A minibinder against a META domain-containing protein from Carboxylicivirga

The target is a META domain-containing protein from Carboxylicivirga, possibly just one domain of it, with this sequence: MKKLFVALMAVAALVSCKSTQGTSQEKASNKQNISELFVEANQWELISFNGQAAKEAGFTLKTPTLVINMAENKAGGNSGCNSFGGEVVIEGNTLTIDKVFSTKMYCDGVPEIEFFQMLQQTLNYTIKGEVLQLEKDGQIIMEFKLKAESAE

The starting design is a 69-residue minibinder: GPFDYMSVEPKYDPEDESEETREIYEKFAEIFQKLLDEWKELGEEKFEPHEFMDEFEKKFIDYLRNPNQ

The two are predicted to dock like this:
């Protein structure tokens, strides 16, 4: 009686650990990749704008960047000239920024206004590897590459 | 002076903004002004607009990544 009872308790403990580990791993793998990139508020660096490479589009002084904190509904970055910030809402595969505020420095020839106009709307997003693609009406209007994390 | 061209646009209007946007803007403006005051204490001859902007961007990105710190 005692030996069978001890054996049953050991099996129950093993089943509990196995069940917990398996469930956590699958859920984390399927959901955490997408939310982890936005929850960590990683930096994204513009690589294409309106069908052109970012430098060809006129971002020749500084490459625009985007940071999205999904958990806190906060976004910001650099427009190629100025720092900006605003509220962001992510719902399913859509990303909405209503309006931004920015620092106001003059940068000749940088298409900052167009960048803000393209960003300040509801866009479909897709993440393919380390590339964030923003779409409007079935057209990719901006692509960003995940910026490598610097040593802190 | 060189500091007169350092501003935030558009001007904040709390009647037109959500509470979330207000929070972000107020922190953006706070970080901006604090950093500007630090540069002013160094003196106008030491002001470097690109360094200011890079330093500000780093501080604001740090806020965006960890807004509850």
């Amino acid at each position: 009686m005692k030996k069978l009872f001890v054996a049953l308790m050991a099996v129950a403990a093993l089943v509990s650990c196995k069940s917990t580990q398996g469930t956590s791993q699958e859920k984390a793998s399927n959901k955490q990749n997408i939310s982890e990139l936005f929850v960590e508020a990683n930096q994204w660096e513009l690589i294409s704008f309106n069908g052109q490479a970012a430098k060809e589009a006129g971002f020749t002084l500084k490459t625009p960047t985007l940071v999205i904190n999904m958990a806190e509904n906060k976004a910001g970055g650099n427009s190629g000239c100025n720092s900006f910030g605003g509220e962001v809402v992510i719902e399913g595969n859509t990303l909405t920024i209503d309006k931004v505020f920015s620092t106001k420095m003059y940068c000749d020839g940088v298409p900052e206004i167009e960048f803000f106009q393209m960003l300040q709307q509801t866009l479909n997003y897709t993440i393919k590897g380390e590339v964030l693609q923003l779409e409007k009406d079935g057209q990719i209007i901006m692509e960003f590459k995940l910026k490598a994390e610097s040593a802190e | 002076g060189p500091f007169d061209y350092m501003s935030v646009e558009p001007k904040y209007d709390p009647e037109d903004e959500s509470e979330e946007t207000r929070e972000i803007y107020e922190k953006f403006a706070e970080i901006f002004q604090k950093l500007l005051d630090e540069w002013k204490e160094l003196g106008e001859e030491k002001f470097e607009p690109h360094e200011f902007m890079d330093e500000f961007e780093k501080k604001f990105i740090d806020y965006l990544r960890n807004p509850n710190q």

All structures and binding outcomes described here come from computational prediction, not from measurement.

The binder lays two helices across the target's sheet, while a short strand around its E9 pairs with the target's backbone at S102 and K104. In the first helix, F28 lies against target S83, F84 and F101 to T103. In the second, L64 covers target V67 and K74 to G76, and D54 and E57 form salt bridges with target K62.

The first design changes L to A at position 64, which is predicted to weaken binding. Alanine keeps the backbone hydrogen bond to target N69 but cannot reach V67, K74, A75 or G76. The small target residues here probably leave a hollow that needs a larger nonpolar side chain. The starting design stays.

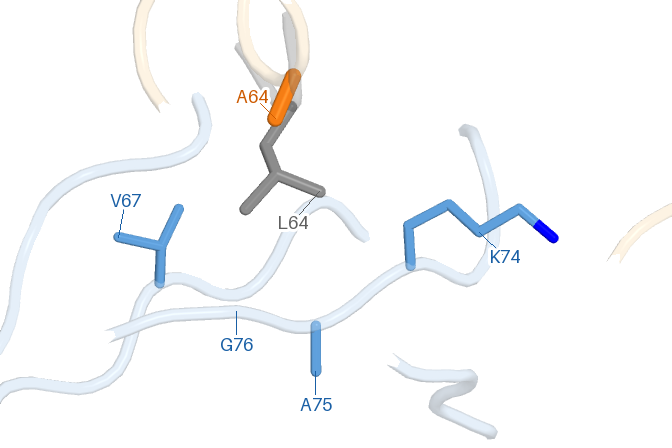
L to A at position 64 beside target V67, K74, A75 and G76, with the old side chain gray, the new one orange and target residues blue. Throughout, dashed lines are the polar contacts of just the one model drawn; the description keeps to bonds found in a majority of the models.

With S to Y at position 18 and F to N at position 28, predicted affinity falls far below the starting design's. Y18 loses the serine's hydrogen bond to target E87 and finds no lasting partner. N28 hydrogen bonds to target K74, but of the phenylalanine's broad footprint it keeps only F101. Losing the ring is a plausible cause, though the pair cannot be separated here. Both are dropped.

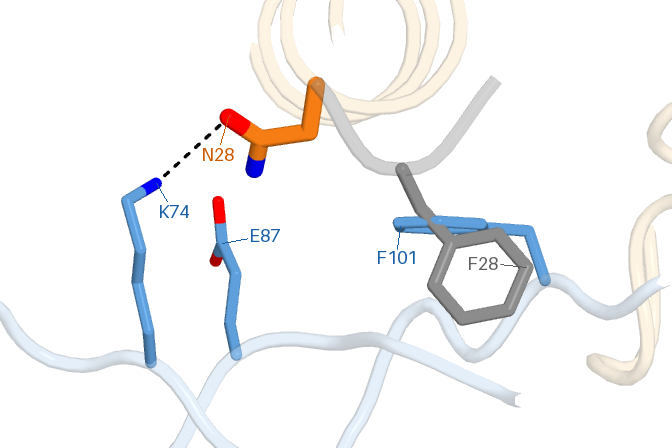
F to N at position 28 near target K74, E87 and F101, with the old binder laid onto the new pose.

Next, the second helix takes M to Q at position 53, and predicted binding improves. Methionine rested against target T103 and M105. Glutamine, of similar length, keeps the M105 contact and adds hydrogen bonds to target N82 and T103, so its amide seems better matched to this partly polar patch. This becomes the best design so far.

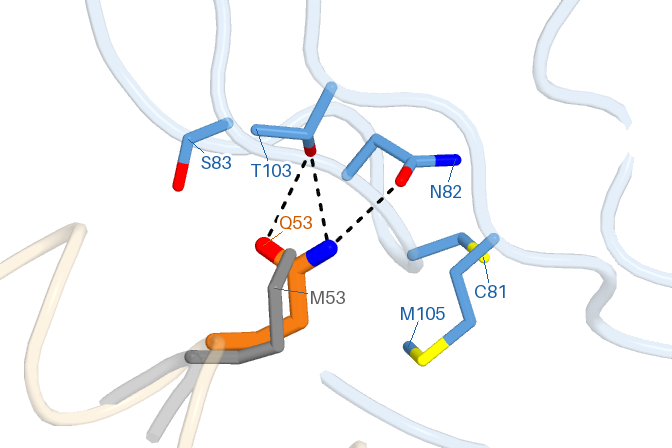
M to Q at position 53 among target C81, N82, S83, T103 and M105.

Changing H to Y at position 50 is predicted to weaken binding. Histidine sits against target M105, whereas tyrosine only grazes it, and the binder's Q53 loses its hydrogen bond to target N82. The larger ring may fit poorly and unsettle its neighbor. Histidine is kept.

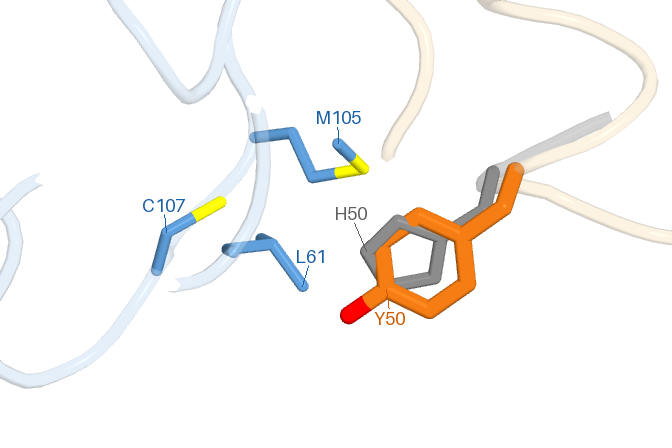
H to Y at position 50 near target L61, M105 and C107.

For F to L at position 28, computed affinity drops far below that of the best design so far. Phenylalanine spans target S83 to G85 and F101 to T103, while leucine reaches only F101. With asparagine having lost the same surface, it appears that this site needs a broad, flat ring and that hydrophobicity alone is not enough. F28 stays.

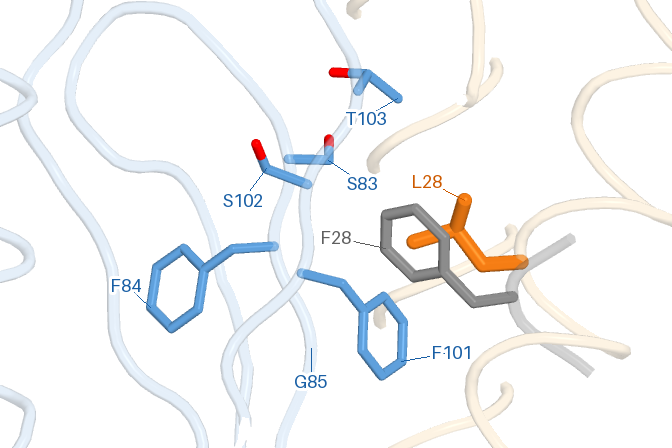
F to L at position 28 over target S83 to G85 and F101 to T103.

The binder then takes P to R at position 10 and I to N at position 61, and the predicted result is stronger binding. Neither new side chain does much directly: R10 skims target V100 and F101, and N61 skims target Q43 and V67, where proline had leaned on F101 and isoleucine on V67. Nearby, however, binder K11 gains a backbone hydrogen bond and packing with target V100, and binder E9 gains a salt bridge to target K104, although salt bridges to target K99 and K74 are lost. Removing proline may let the strand pair more fully, but neither mutation was tested alone. Both carry forward in the best design so far.

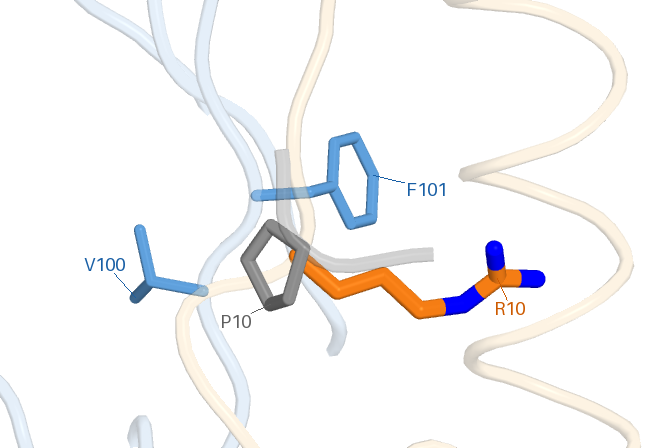
P to R at position 10 beside target V100 and F101.

Changing Y to F at position 12 is expected to weaken binding. The ring still meets target K99 and F101 but leaves V100, and binder K11 loses its hold on target V100 and F116. Only a hydroxyl has gone, so it may help seat this segment, although no hydrogen bond from it is evident. Tyrosine is retained.

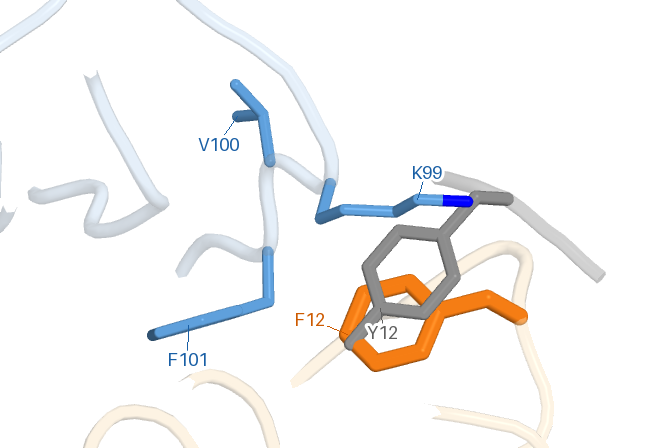
Y to F at position 12 beside target K99, V100 and F101, with the old binder laid onto the new pose.

With Y to G at position 5, predicted affinity stays level with the best design so far. Tyrosine only brushed target K104 and M105, and glycine still brushes K104, so there was apparently little to lose. The mutation is not kept.

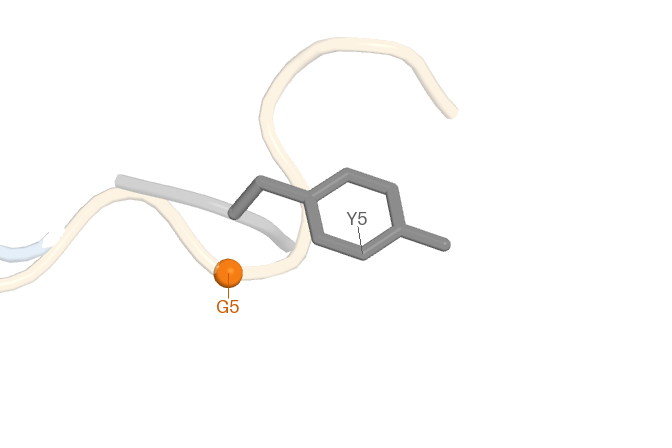
Y to G at position 5, with no target residue close enough to be drawn.

The next design combines Y to L at position 12 with N to P at position 61, and predicted binding suffers badly. Leucine keeps target K99 but loses V100 and F101, and binder K11 again lets go of target V100. P61 is as peripheral as the asparagine was, but proline lacks a backbone NH and may distort the second helix. Either could be responsible, and both are discarded.

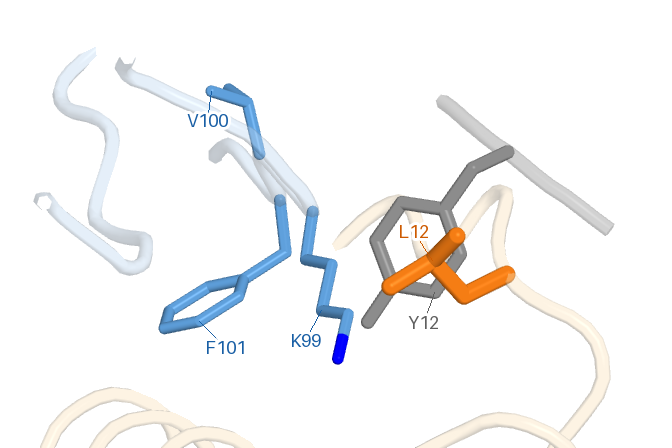
Y to L at position 12 beside target K99, V100 and F101.

Changing E to N at position 20 and T to V at position 21 has no clear effect on predicted binding. N20 replaces the glutamate's packing against target E87 with hydrogen bonds to E87, K74 and the backbone of N73. V21 trades a hydrogen bond to target E87 for packing against E87 and K99, and binder E9 loses its salt bridge. The gains and losses may cancel, and neither mutation is adopted.

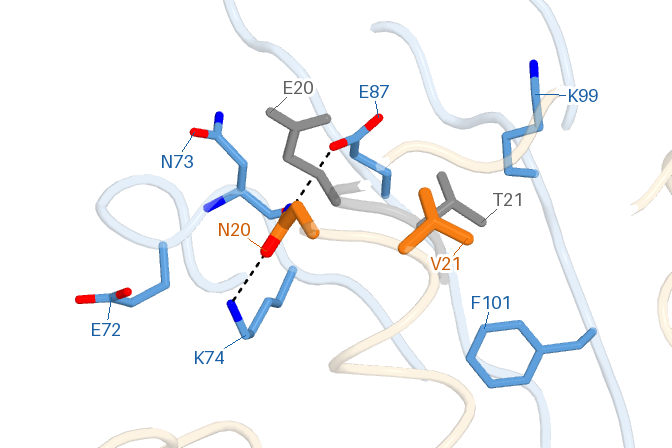
E to N at position 20 and T to V at position 21 near target N73, K74, E87 and K99.

For K to L at position 11 with S to T at position 18, computed affinity matches the best design so far. Leucine reproduces the lysine's backbone hydrogen bond to target V100 and its packing with V100 and F116, suggesting that the charge matters little. Threonine keeps a hydroxyl bonded to target E87. Neither is carried forward.

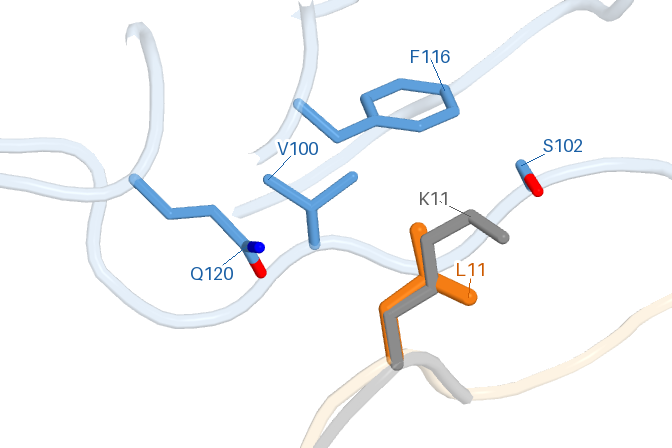
K to L at position 11 near target V100, S102, F116 and Q120.

The binder now takes T to V at position 21 alone, with no net change in predicted binding. Valine again lies against target E87 and K99, while both binder hydrogen bonds to E87, from positions 18 and 21, disappear. They seem replaceable by modest packing. T21 remains.

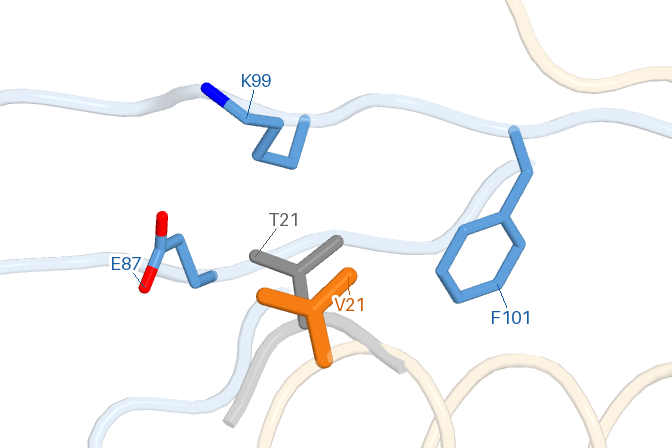
T to V at position 21 near target E87, K99 and F101.

Changing Y to N at position 5 and E to W at position 9 is predicted to weaken binding. N5 stays marginal, just reaching target K104. W9 keeps the backbone bond to target S102 and lies against K104, but cannot form the salt bridge. Since position 5 tolerated glycine, position 9 is the likelier cause. The pair is rejected.

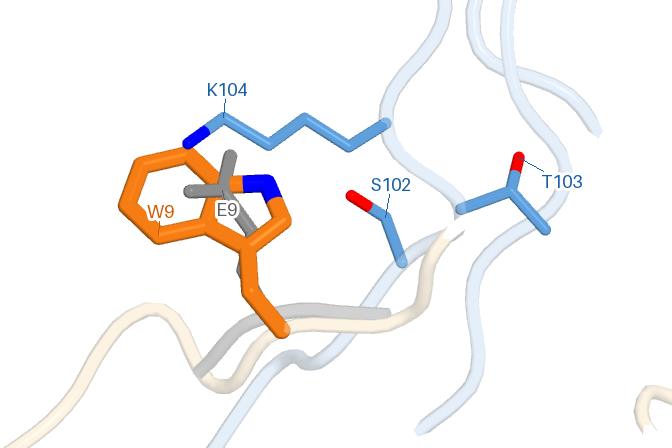
E to W at position 9 beside target S102, T103 and K104.

With E to Q at position 9 and N to I at position 68, modelled affinity falls below the best design so far. Glutamine preserves the glutamate's shape and its contacts with target S102 and K104, apart from the salt bridge. I68 gives up a hydrogen bond to target E72. Both losses could contribute, and neither mutation is kept.

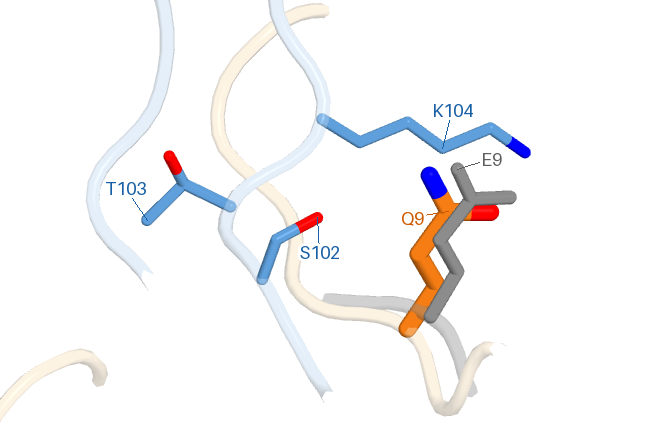
E to Q at position 9 beside target S102, T103 and K104.

The strand then takes E to R at position 9 by itself, and predicted binding is sharply impaired. Arginine holds no stable contact, losing even the backbone bond to target S102. A positive charge facing target K104 probably pushes this part of the strand away, which would explain a larger penalty than in the designs with neutral replacements. E9 stays.

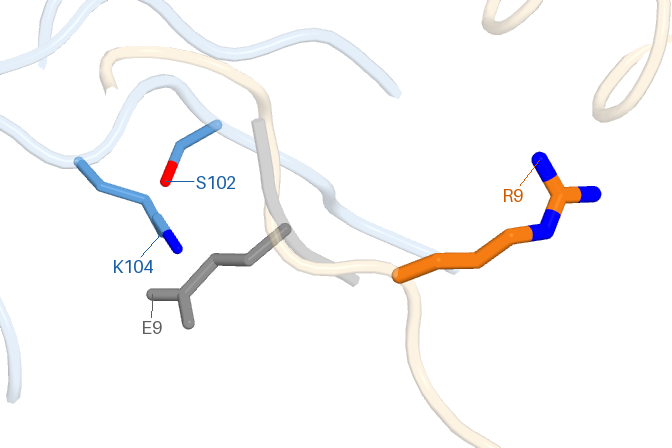
E to R at position 9 near target S102 and K104.

Changing F to I at position 56 and N to P at position 68 leaves predicted binding about the same. Isoleucine keeps target S83 but no longer reaches T103, and proline loses the bond to target E72. Binder Q53 makes new hydrogen bonds with target S83, which may compensate. The E9 salt bridge also disappears here without a net cost, so that bond alone may not explain the preference for glutamate. Neither mutation is adopted.

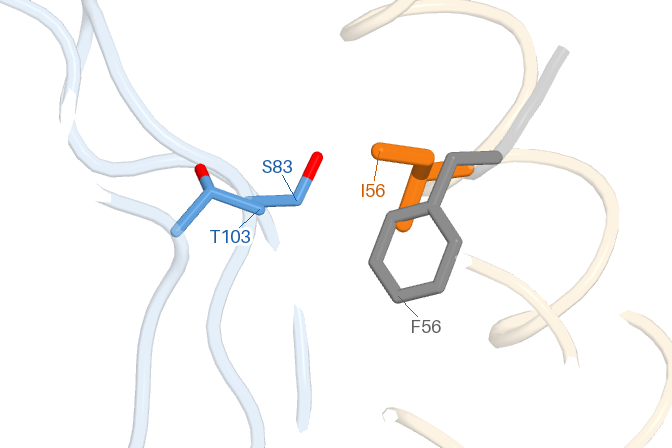
F to I at position 56 beside target S83 and T103.

The best design overall carries P to R at position 10, M to Q at position 53 and I to N at position 61. It is predicted to bind better than the start, with a confidently modelled interface: GPFDYMSVERKYDPEDESEETREIYEKFAEIFQKLLDEWKELGEEKFEPHEFQDEFEKKFNDYLRNPNQ

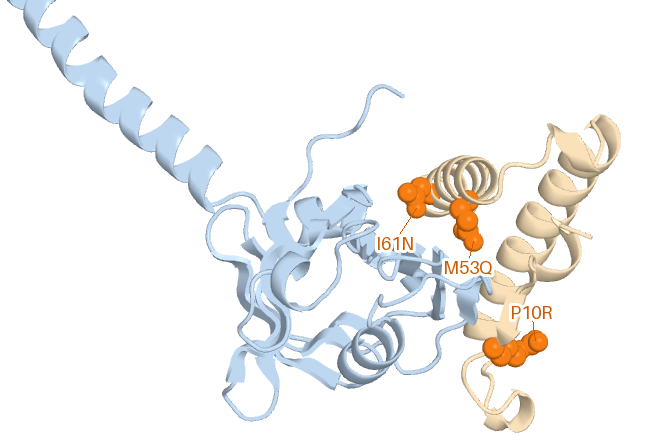
The final complex, with the target pale blue, the binder pale orange and side chains that differ from the start as orange spheres.

For this target, the predictions favor a binder that covers the sheet with well-fitted side chains and pairs a strand along target V100 to K104. On the binder, that means phenylalanine at 28, leucine at 64, glutamine at 53 to hydrogen bond with target N82 and T103, and histidine rather than tyrosine at 50. Along the strand they favor glutamate at 9, facing target K104, and tyrosine at 12, while arginine at 10 and asparagine at 61 are supported only as a pair. Positions 5, 11, 20, 21, 56 and 68 look more forgiving, though most were changed only in pairs. The predictions argue against shrinking the side chains at 28 or 64, replacing the tyrosine at 12, probably proline within the second helix, and placing a positive charge at 9.